# Tuning a minibinder against an antirepressor protein

Target, an antirepressor protein: MAPDQQQVLLIEGYNALAAKVKRLEEEYPIMPRQNQQLNRFRLFRIIDVLGGKDSNAYKNKHVRAKVQRAFAKDYKEFFEVDIYANTPRGSYKKALGFISDWLPSFEVGAEIRELNKKEI

Starting minibinder: MTEEAREIAEFILDMLEDEVDEGEDPDYDDLENYARMFREASRESGPDPELWRRFLRIWRRVQ

Modelled complex:
């Protein structure tokens, strides 16, 4: 094998190994600091969906709990995880987007809107 | 404790309490996450005895 061909094979081997290492790292759970950030984002998203701390929907303990459970179900089904901490590291940015865009079902959303209408 | 930090801690406790009160089969992942968040918030802003008493009342009910 000519030296040029040996060098090409070594570079290709290095690149294949590097890609495999990257893929394995992306399958690891998010770091503890990332989990803290997602937990904080989740907290504030749920409050925002309810209409804020002063809203009638937030003050309604039953509706508030319903929203929390709906979020937990939707998130864990979407990322195929049993616990938030097991969110794949490669999916961290996707998780941020999921939280930012998440809305409850039409029925729960209507319940929130009806409760909050009475304040206005 | 700053007003913002206190507000965040109160939100965490509201969510923790909901998970304990509204479910006969609570999501233990959420229970552990909210408890961790509360401890972290308390460390950052200093403990508030009233909030800690509330946390312990809720946490005792976790079976």
């Amino acid at each position: 094998m000519a030296p040029d061909q040996q060098q090409v094979l070594l570079i290709e081997g290095y690149n294949a190994l590097a890609a495999k290492v990257k893929r394995l790292e992306e399958e690891y759970p998010i770091m503890p600091r990332q989990n803290q950030q997602l937990n904080r984002f989740r907290l504030f998203r749920i409050i925002d969906v309810l209409g804020g701390k002063d809203s009638n929907a937030y003050k309604n303990k039953h509706v508030r709990a319903k929203v929390q459970r709906a979020f937990a179900k939707d998130y864990k089904e979407f990322f195929e995880v049993d616990i938030y901490a097991n969110t794949p590291r490669g999916s961290y940015k996707k998780a941020l987007g999921f939280i930012s865009d998440w809305l409850p079902s039409f029925e729960v959303g209507a319940e929130i809107r009806e409760l909050n209408k009475k304040e206005i | 404790m700053t007003e913002e930090a206190r507000e965040i801690a109160e939100f965490i406790l509201d969510m923790l309490e909901d998970e304990v009160d509204e479910g006969e089969d609570p999501d233990y992942d959420d229970l552990e996450n909210y408890a961790r968040m509360f401890r972290e918030a308390s460390r950052e802003s200093g403990p508030d005895p009233e909030l800690w008493r509330r946390f312990l009342r809720i946490w005792r009910r976790v079976q």

All structures and outcomes here are computed predictions, not laboratory measurements.

## Asp14→Ser and Asp29→Asn

What happens when the binder trades Asp14 in helix 1 for serine and Asp29 in helix 2 for asparagine? The candidate ranks far worse than the starting design, which remains the baseline. Asp14 hydrogen-bonds to the target's Tyr58, while Asp29 forms a salt bridge with target Lys76. Both mutations remove negative charge, but the candidate has no reliable modelled placement, so its contacts cannot tell us which matters.

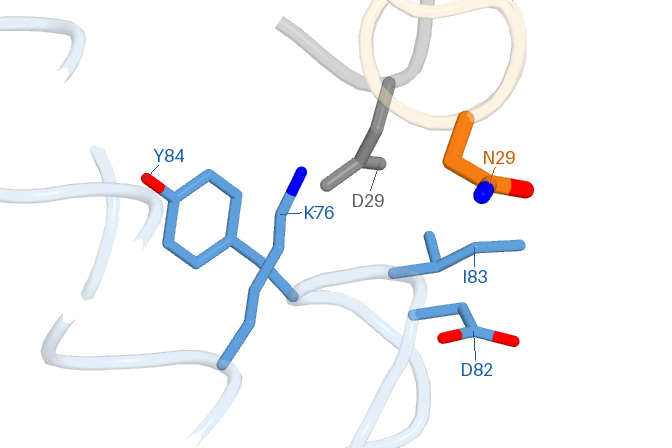
Binder Asp29→Asn near target Lys76, Ile83 and Tyr84, with the old side chain gray, the new one orange and target residues blue. Here and below, any dashes link polar atoms that lie close in one sampled model; only those that persist from model to model count as bonds in the text.

## Asn33→Thr and Pro47→Arg

How do threonine at position 33 in helix 2 and arginine at loop position 47 fare? Together they are predicted to boost binding, and both enter the baseline. Thr33 rests against the target's Asn39 just as asparagine does, and neither residue at 47 keeps a steady target contact. The contacts don't explain the gain or say which mutation earns it.

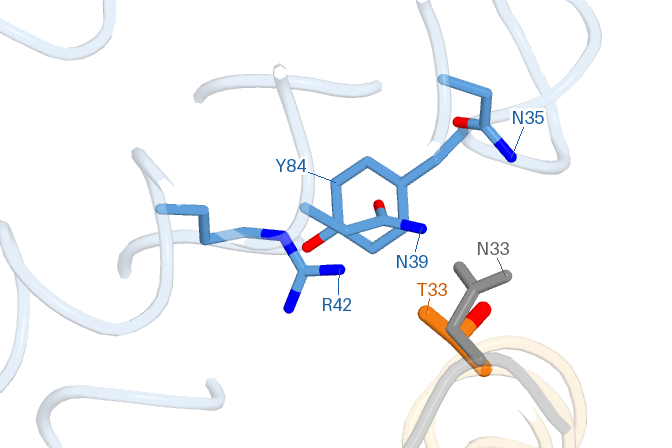
Binder Asn33→Thr beside target Asn39, Arg42 and Tyr84.

## Glu17→Gln and Glu44→Arg

Does replacing a glutamate in each helix matter? The pair is predicted to be harmless, with no gain, so the baseline stays. Glu17 only grazes the target's Lys61, and Glu44 its Gln36. Gln17 makes no lasting contact, and Arg44 lands near the like-charged target Arg40. Such peripheral residues probably have little to lose.

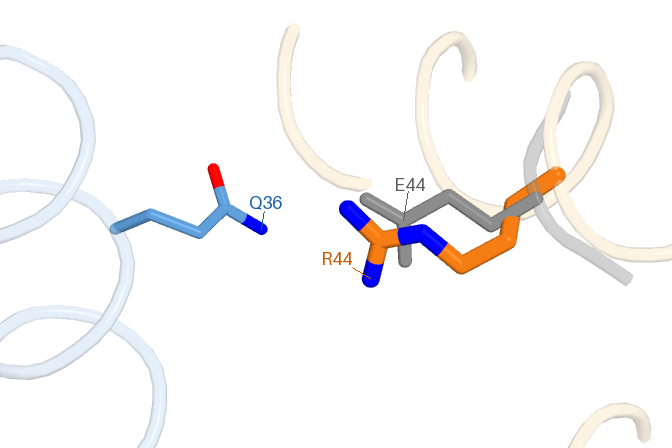
Binder Glu44→Arg beside target Gln36.

## Glu7→Asp and Met15→Tyr

What about a shorter acid and an aromatic ring in helix 1? These mutations are predicted to diminish binding sharply and are dropped. Asp7 keeps the salt bridge to the target's Lys53 but no longer packs against it. Flexible Met15 fits among target Leu43, Ile46, Arg64 and Gln68, whereas Tyr15 loses Ile46 and Arg64. Binder Asp29 also loses its salt bridge to target Lys76. A rigid ring may shift the whole fit, though neither mutation is tested alone.

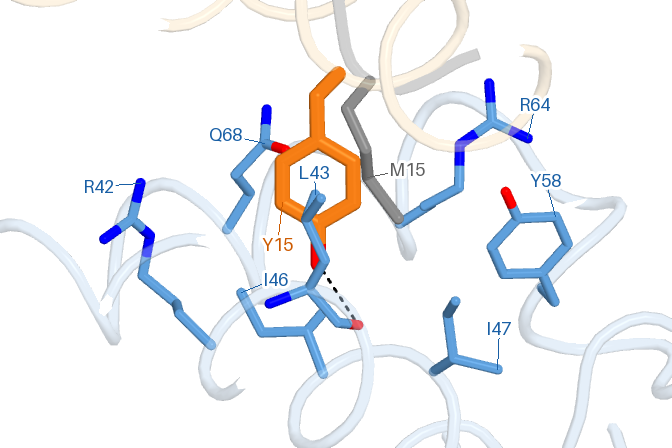
Binder Met15→Tyr among target Leu43, Ile46, Arg64 and Gln68.

## Glu40→Arg

What does reversing a charge in helix 2 do? The ranking is about the same, and the baseline keeps Glu40. Like glutamate, arginine lies against the target's Gln36, adding a hydrogen bond but also approaching the positive target Arg33. The attraction and repulsion may cancel, or this position may simply matter little.

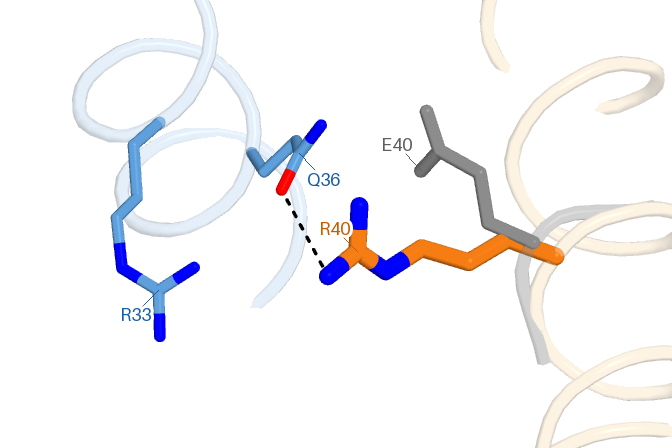
Binder Glu40→Arg near target Arg33 and Gln36.

## Glu19→Val

How does a small hydrophobic residue do at position 19 in helix 1? It is predicted to be helpful, and Val19 joins the baseline. Glu19 forms a salt bridge with the target's Arg69, whereas valine merely brushes target Gln68. However, binder Glu22 takes over the pairing with Arg69, and binder Met15 gains contact with target Tyr58. Glu22 may be the better-placed partner for that arginine.

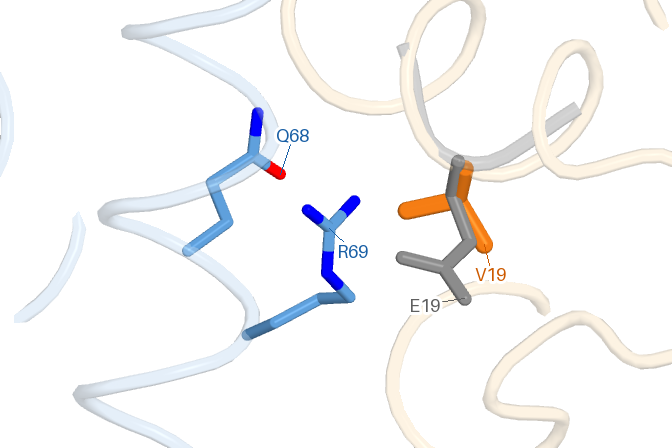
Binder Glu19→Val near target Gln68 and Arg69.

## Phe11→Lys and Asp29→Asn

What follows from lysine at 11 in helix 1 together with asparagine at 29? The candidate ranks far worse and is set aside. Phe11 nestles among the target's Leu43, Phe44, Ile47, Lys53 and Tyr58. Lysine loses Phe44 and brings a positive charge into a largely nonpolar patch. Asn29 keeps target Ile83 but gives up the Lys76 salt bridge and the hydrogen bond to Tyr84's backbone. Either mutation could be costly, even though binder Asp30 now pairs with Lys76.

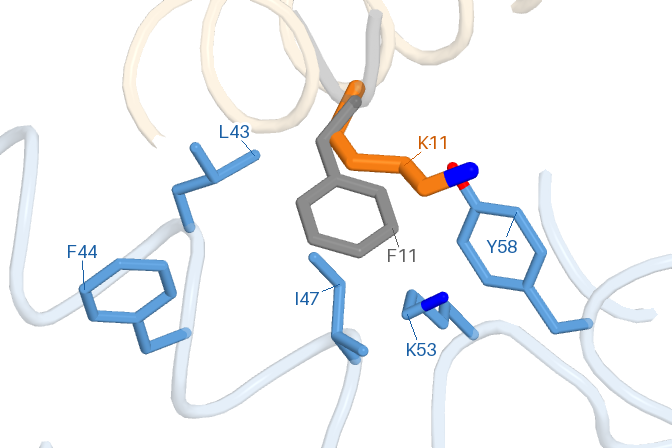
Binder Phe11→Lys among target Leu43, Phe44, Ile47, Lys53 and Tyr58.

## Asp27→Glu and Tyr34→Ile

How does the binder respond to a longer acid in the loop and isoleucine in helix 2? The pair is predicted to be very harmful, leaving the baseline unchanged. Asp27 forms a salt bridge with the target's Lys76, and Tyr34 hydrogen-bonds to target Arg42 and Gln68. Isoleucine's side chain cannot make such bonds, and glutamate changes the acid's reach. With no dependable modelled arrangement for the candidate, both explanations remain guesses.

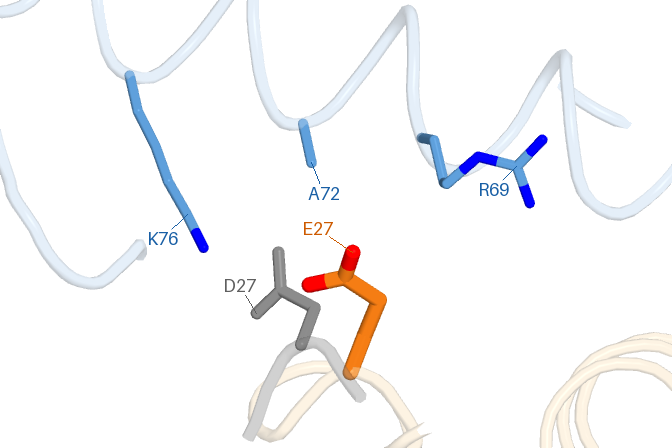
Binder Asp27→Glu, laid onto the baseline's pose, near target Arg69, Ala72 and Lys76.

## Thr33→Trp

What does tryptophan do at position 33 in helix 2? Predicted binding diminishes steeply, so threonine stays. Thr33 touches only the target's Asn39. Tryptophan hydrogen-bonds to it and also reaches target Arg42 and Tyr84, while binder Glu40 stops packing against target Gln36. Despite the added contacts, the ring may be too bulky to let the helix sit comfortably.

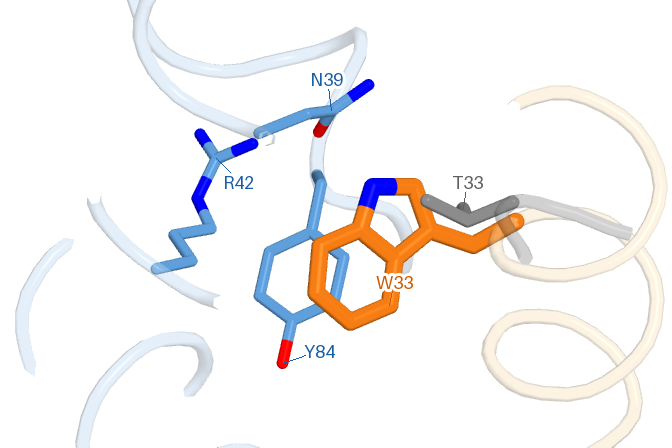
Binder Thr33→Trp beside target Asn39, Arg42 and Tyr84.

## Asp18→Asn

Does the charge at position 18 in helix 1 matter? Removing it is predicted to be harmless but no improvement, and Asp18 is kept. Its salt bridges with the target's Lys61 and Arg64 give way to hydrogen bonds with Lys61's backbone and with Arg64. Contacts with target Ala65 and Gln68 persist, suggesting that a similarly shaped polar group is enough.

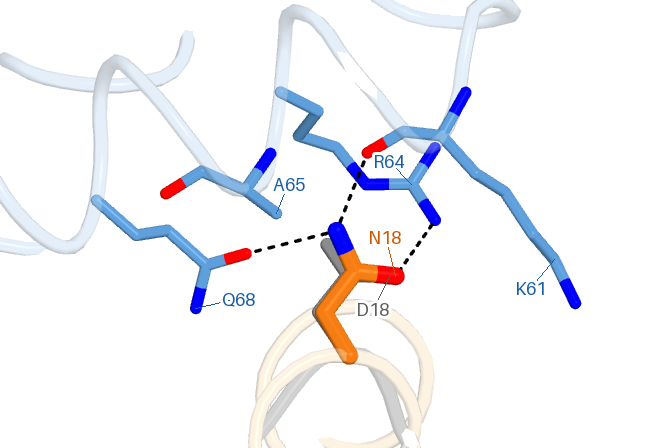
Binder Asp18→Asn among target Lys61, Arg64, Ala65 and Gln68.

## Ile12→Phe

How does a larger hydrophobic side chain fare at position 12 in helix 1? It ranks worse and is not kept. Ile12 hardly reaches the target's Leu43, while phenylalanine presses against both Leu43 and Arg40. Elsewhere, binder Asp18 loses its salt bridge to target Lys61, and binder Glu7 and Asp29 lose packing. The ring may nudge the binder away from contacts it already has.

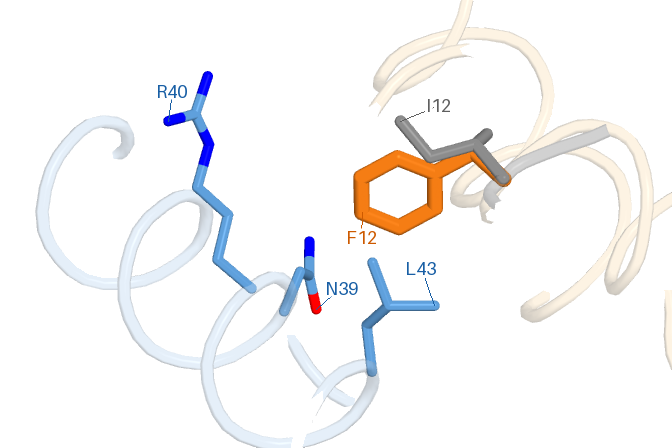
Binder Ile12→Phe near target Asn39, Arg40 and Leu43.

## Phe11→Met

What if position 11 in helix 1 becomes methionine? The ranking hardly moves, and the baseline retains phenylalanine. Methionine keeps the target's Ile47 and Lys53 but lets go of Leu43, Phe44 and Tyr58, while binder Met15 picks up Ile47. Set beside the lysine candidate, this suggests that nonpolar character matters more than the ring, although that candidate also changes Asp29.

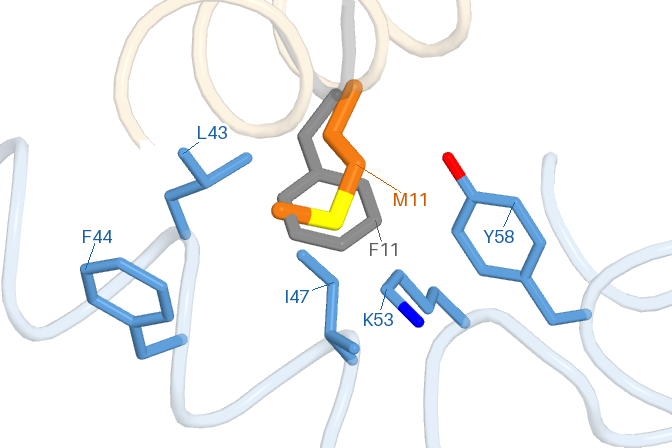
Binder Phe11→Met among target Leu43, Phe44, Ile47, Lys53 and Tyr58.

## Asp14→Asn and Glu17→Asp

What comes of an amide at 14 and a shorter acid at 17, both in helix 1? The pair leaves predicted binding about the same and is not carried forward. Asn14 preserves the hydrogen bond to the target's Tyr58, though not the packing. Asp17 forms a salt bridge with target Lys61, which Glu17 only skims. Position 14 may not need a charge, or the new bridge may offset its loss.

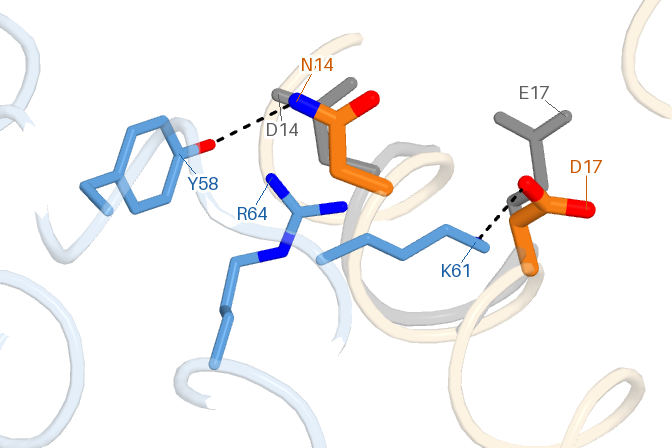
Binder Asp14→Asn and Glu17→Asp near target Tyr58, Lys61 and Arg64.

## Asp30→Val and Glu40→Gln

What happens when helix 2 swaps these acids for valine and glutamine? The candidate ranks better and becomes the baseline. Asp30 makes only glancing contact with the target's Arg42, Ala72 and Tyr84, whereas valine packs against Tyr84. Gln40 retreats from target Gln36, losing glutamate's hydrogen bond. A nonpolar side chain against tyrosine is a plausible source of the gain, but the mutations are not separated.

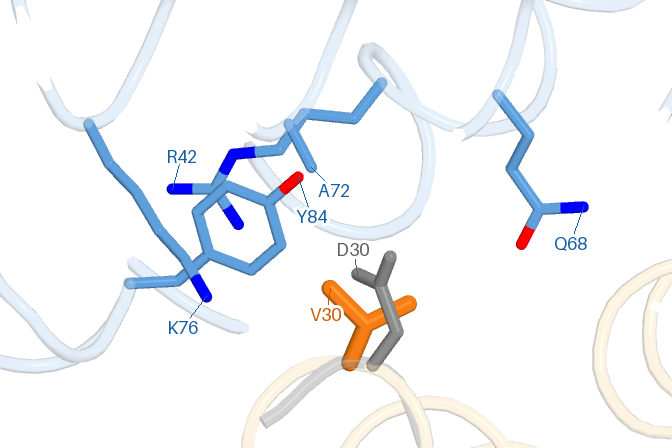
Binder Asp30→Val near target Arg42, Ala72 and Tyr84.

## Asp29→Gln

How does glutamine fare at position 29 in helix 2? It is predicted to diminish binding, so aspartate remains. The salt bridge with the target's Lys76 becomes a hydrogen bond, and the bond to target Tyr84's backbone disappears, though glutamine packs against Ile83 and Tyr84. This site seems to prefer a short acid, which also fits the poor rankings of both Asn29 candidates.

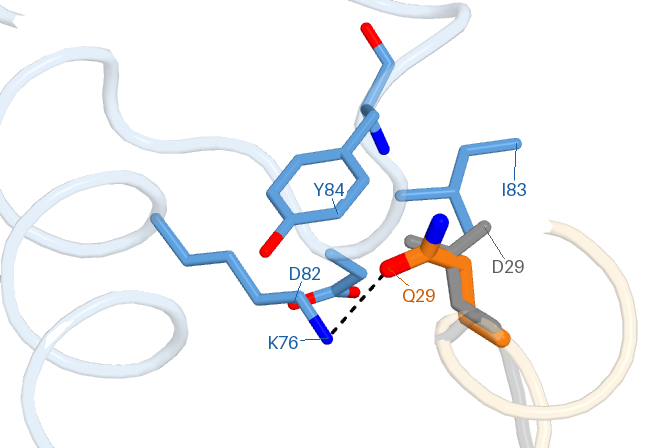
Binder Asp29→Gln near target Lys76, Ile83 and Tyr84.

## Asp27→Leu and Met37→Gln

What about leucine in the loop and glutamine in helix 2? Together they are predicted to be strongly harmful, and neither is kept. Leu27 lies against the target's Arg69 in place of aspartate's salt bridge to Lys76. Gln37 keeps target Asn39 but loses methionine's nonpolar contact with Leu43. Either loss could account for the drop.

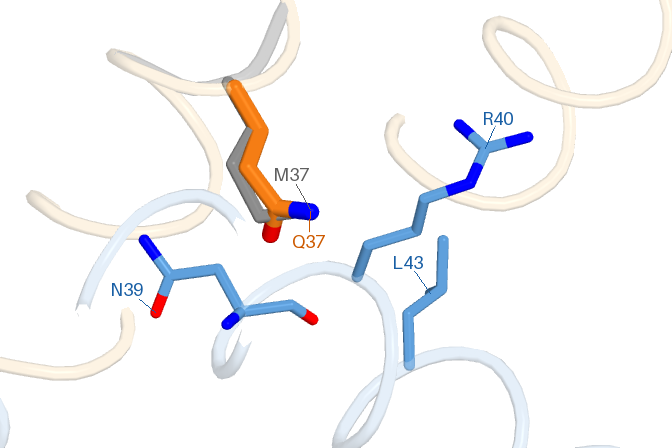
Binder Met37→Gln near target Asn39, Arg40 and Leu43.

## What this target wants

The best design carries Glu19→Val, Asp30→Val, Asn33→Thr, Glu40→Gln and Pro47→Arg. It ranks far better than the start, with a confidently predicted interface.

Its sequence: MTEEAREIAEFILDMLEDVVDEGEDPDYDVLETYARMFRQASRESGRDPELWRRFLRIWRRVQ

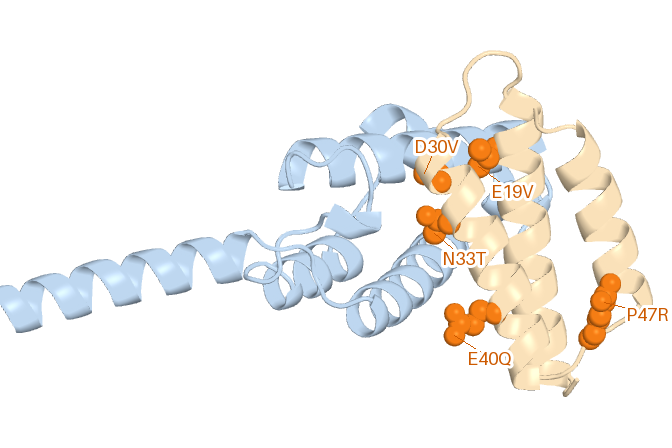
The final complex, with the target pale blue, the binder pale orange and side chains that differ from the start as orange spheres.

The predictions favor a nonpolar center, with binder Ile8, Phe11, Met15 and Met37 covering the target's Leu43, Phe44, Ile46 and Ile47. Methionine can stand in at 11.

Around that center, they favor acids facing the target's basic residues: Glu7 at Lys53, Glu22 at Arg69, and Asp27 and Asp29 at Lys76. The evidence is clearest for Asp29. Binder positions 14, 18 and 34 supply hydrogen bonds to target Tyr58, Arg64 and Gln68, and asparagine is tolerated at 18, and at 14 alongside Asp17. Valine suits position 19 and, together with Gln40, position 30 against target Tyr84.

The predictions argue against bulky rings at 12 and 33 and an amide at 29. Lys11, Tyr15, Ser14, Ile34, Gln37, Asp7 and replacements for Asp27 also warrant caution, though each ranks poorly only as part of a pair.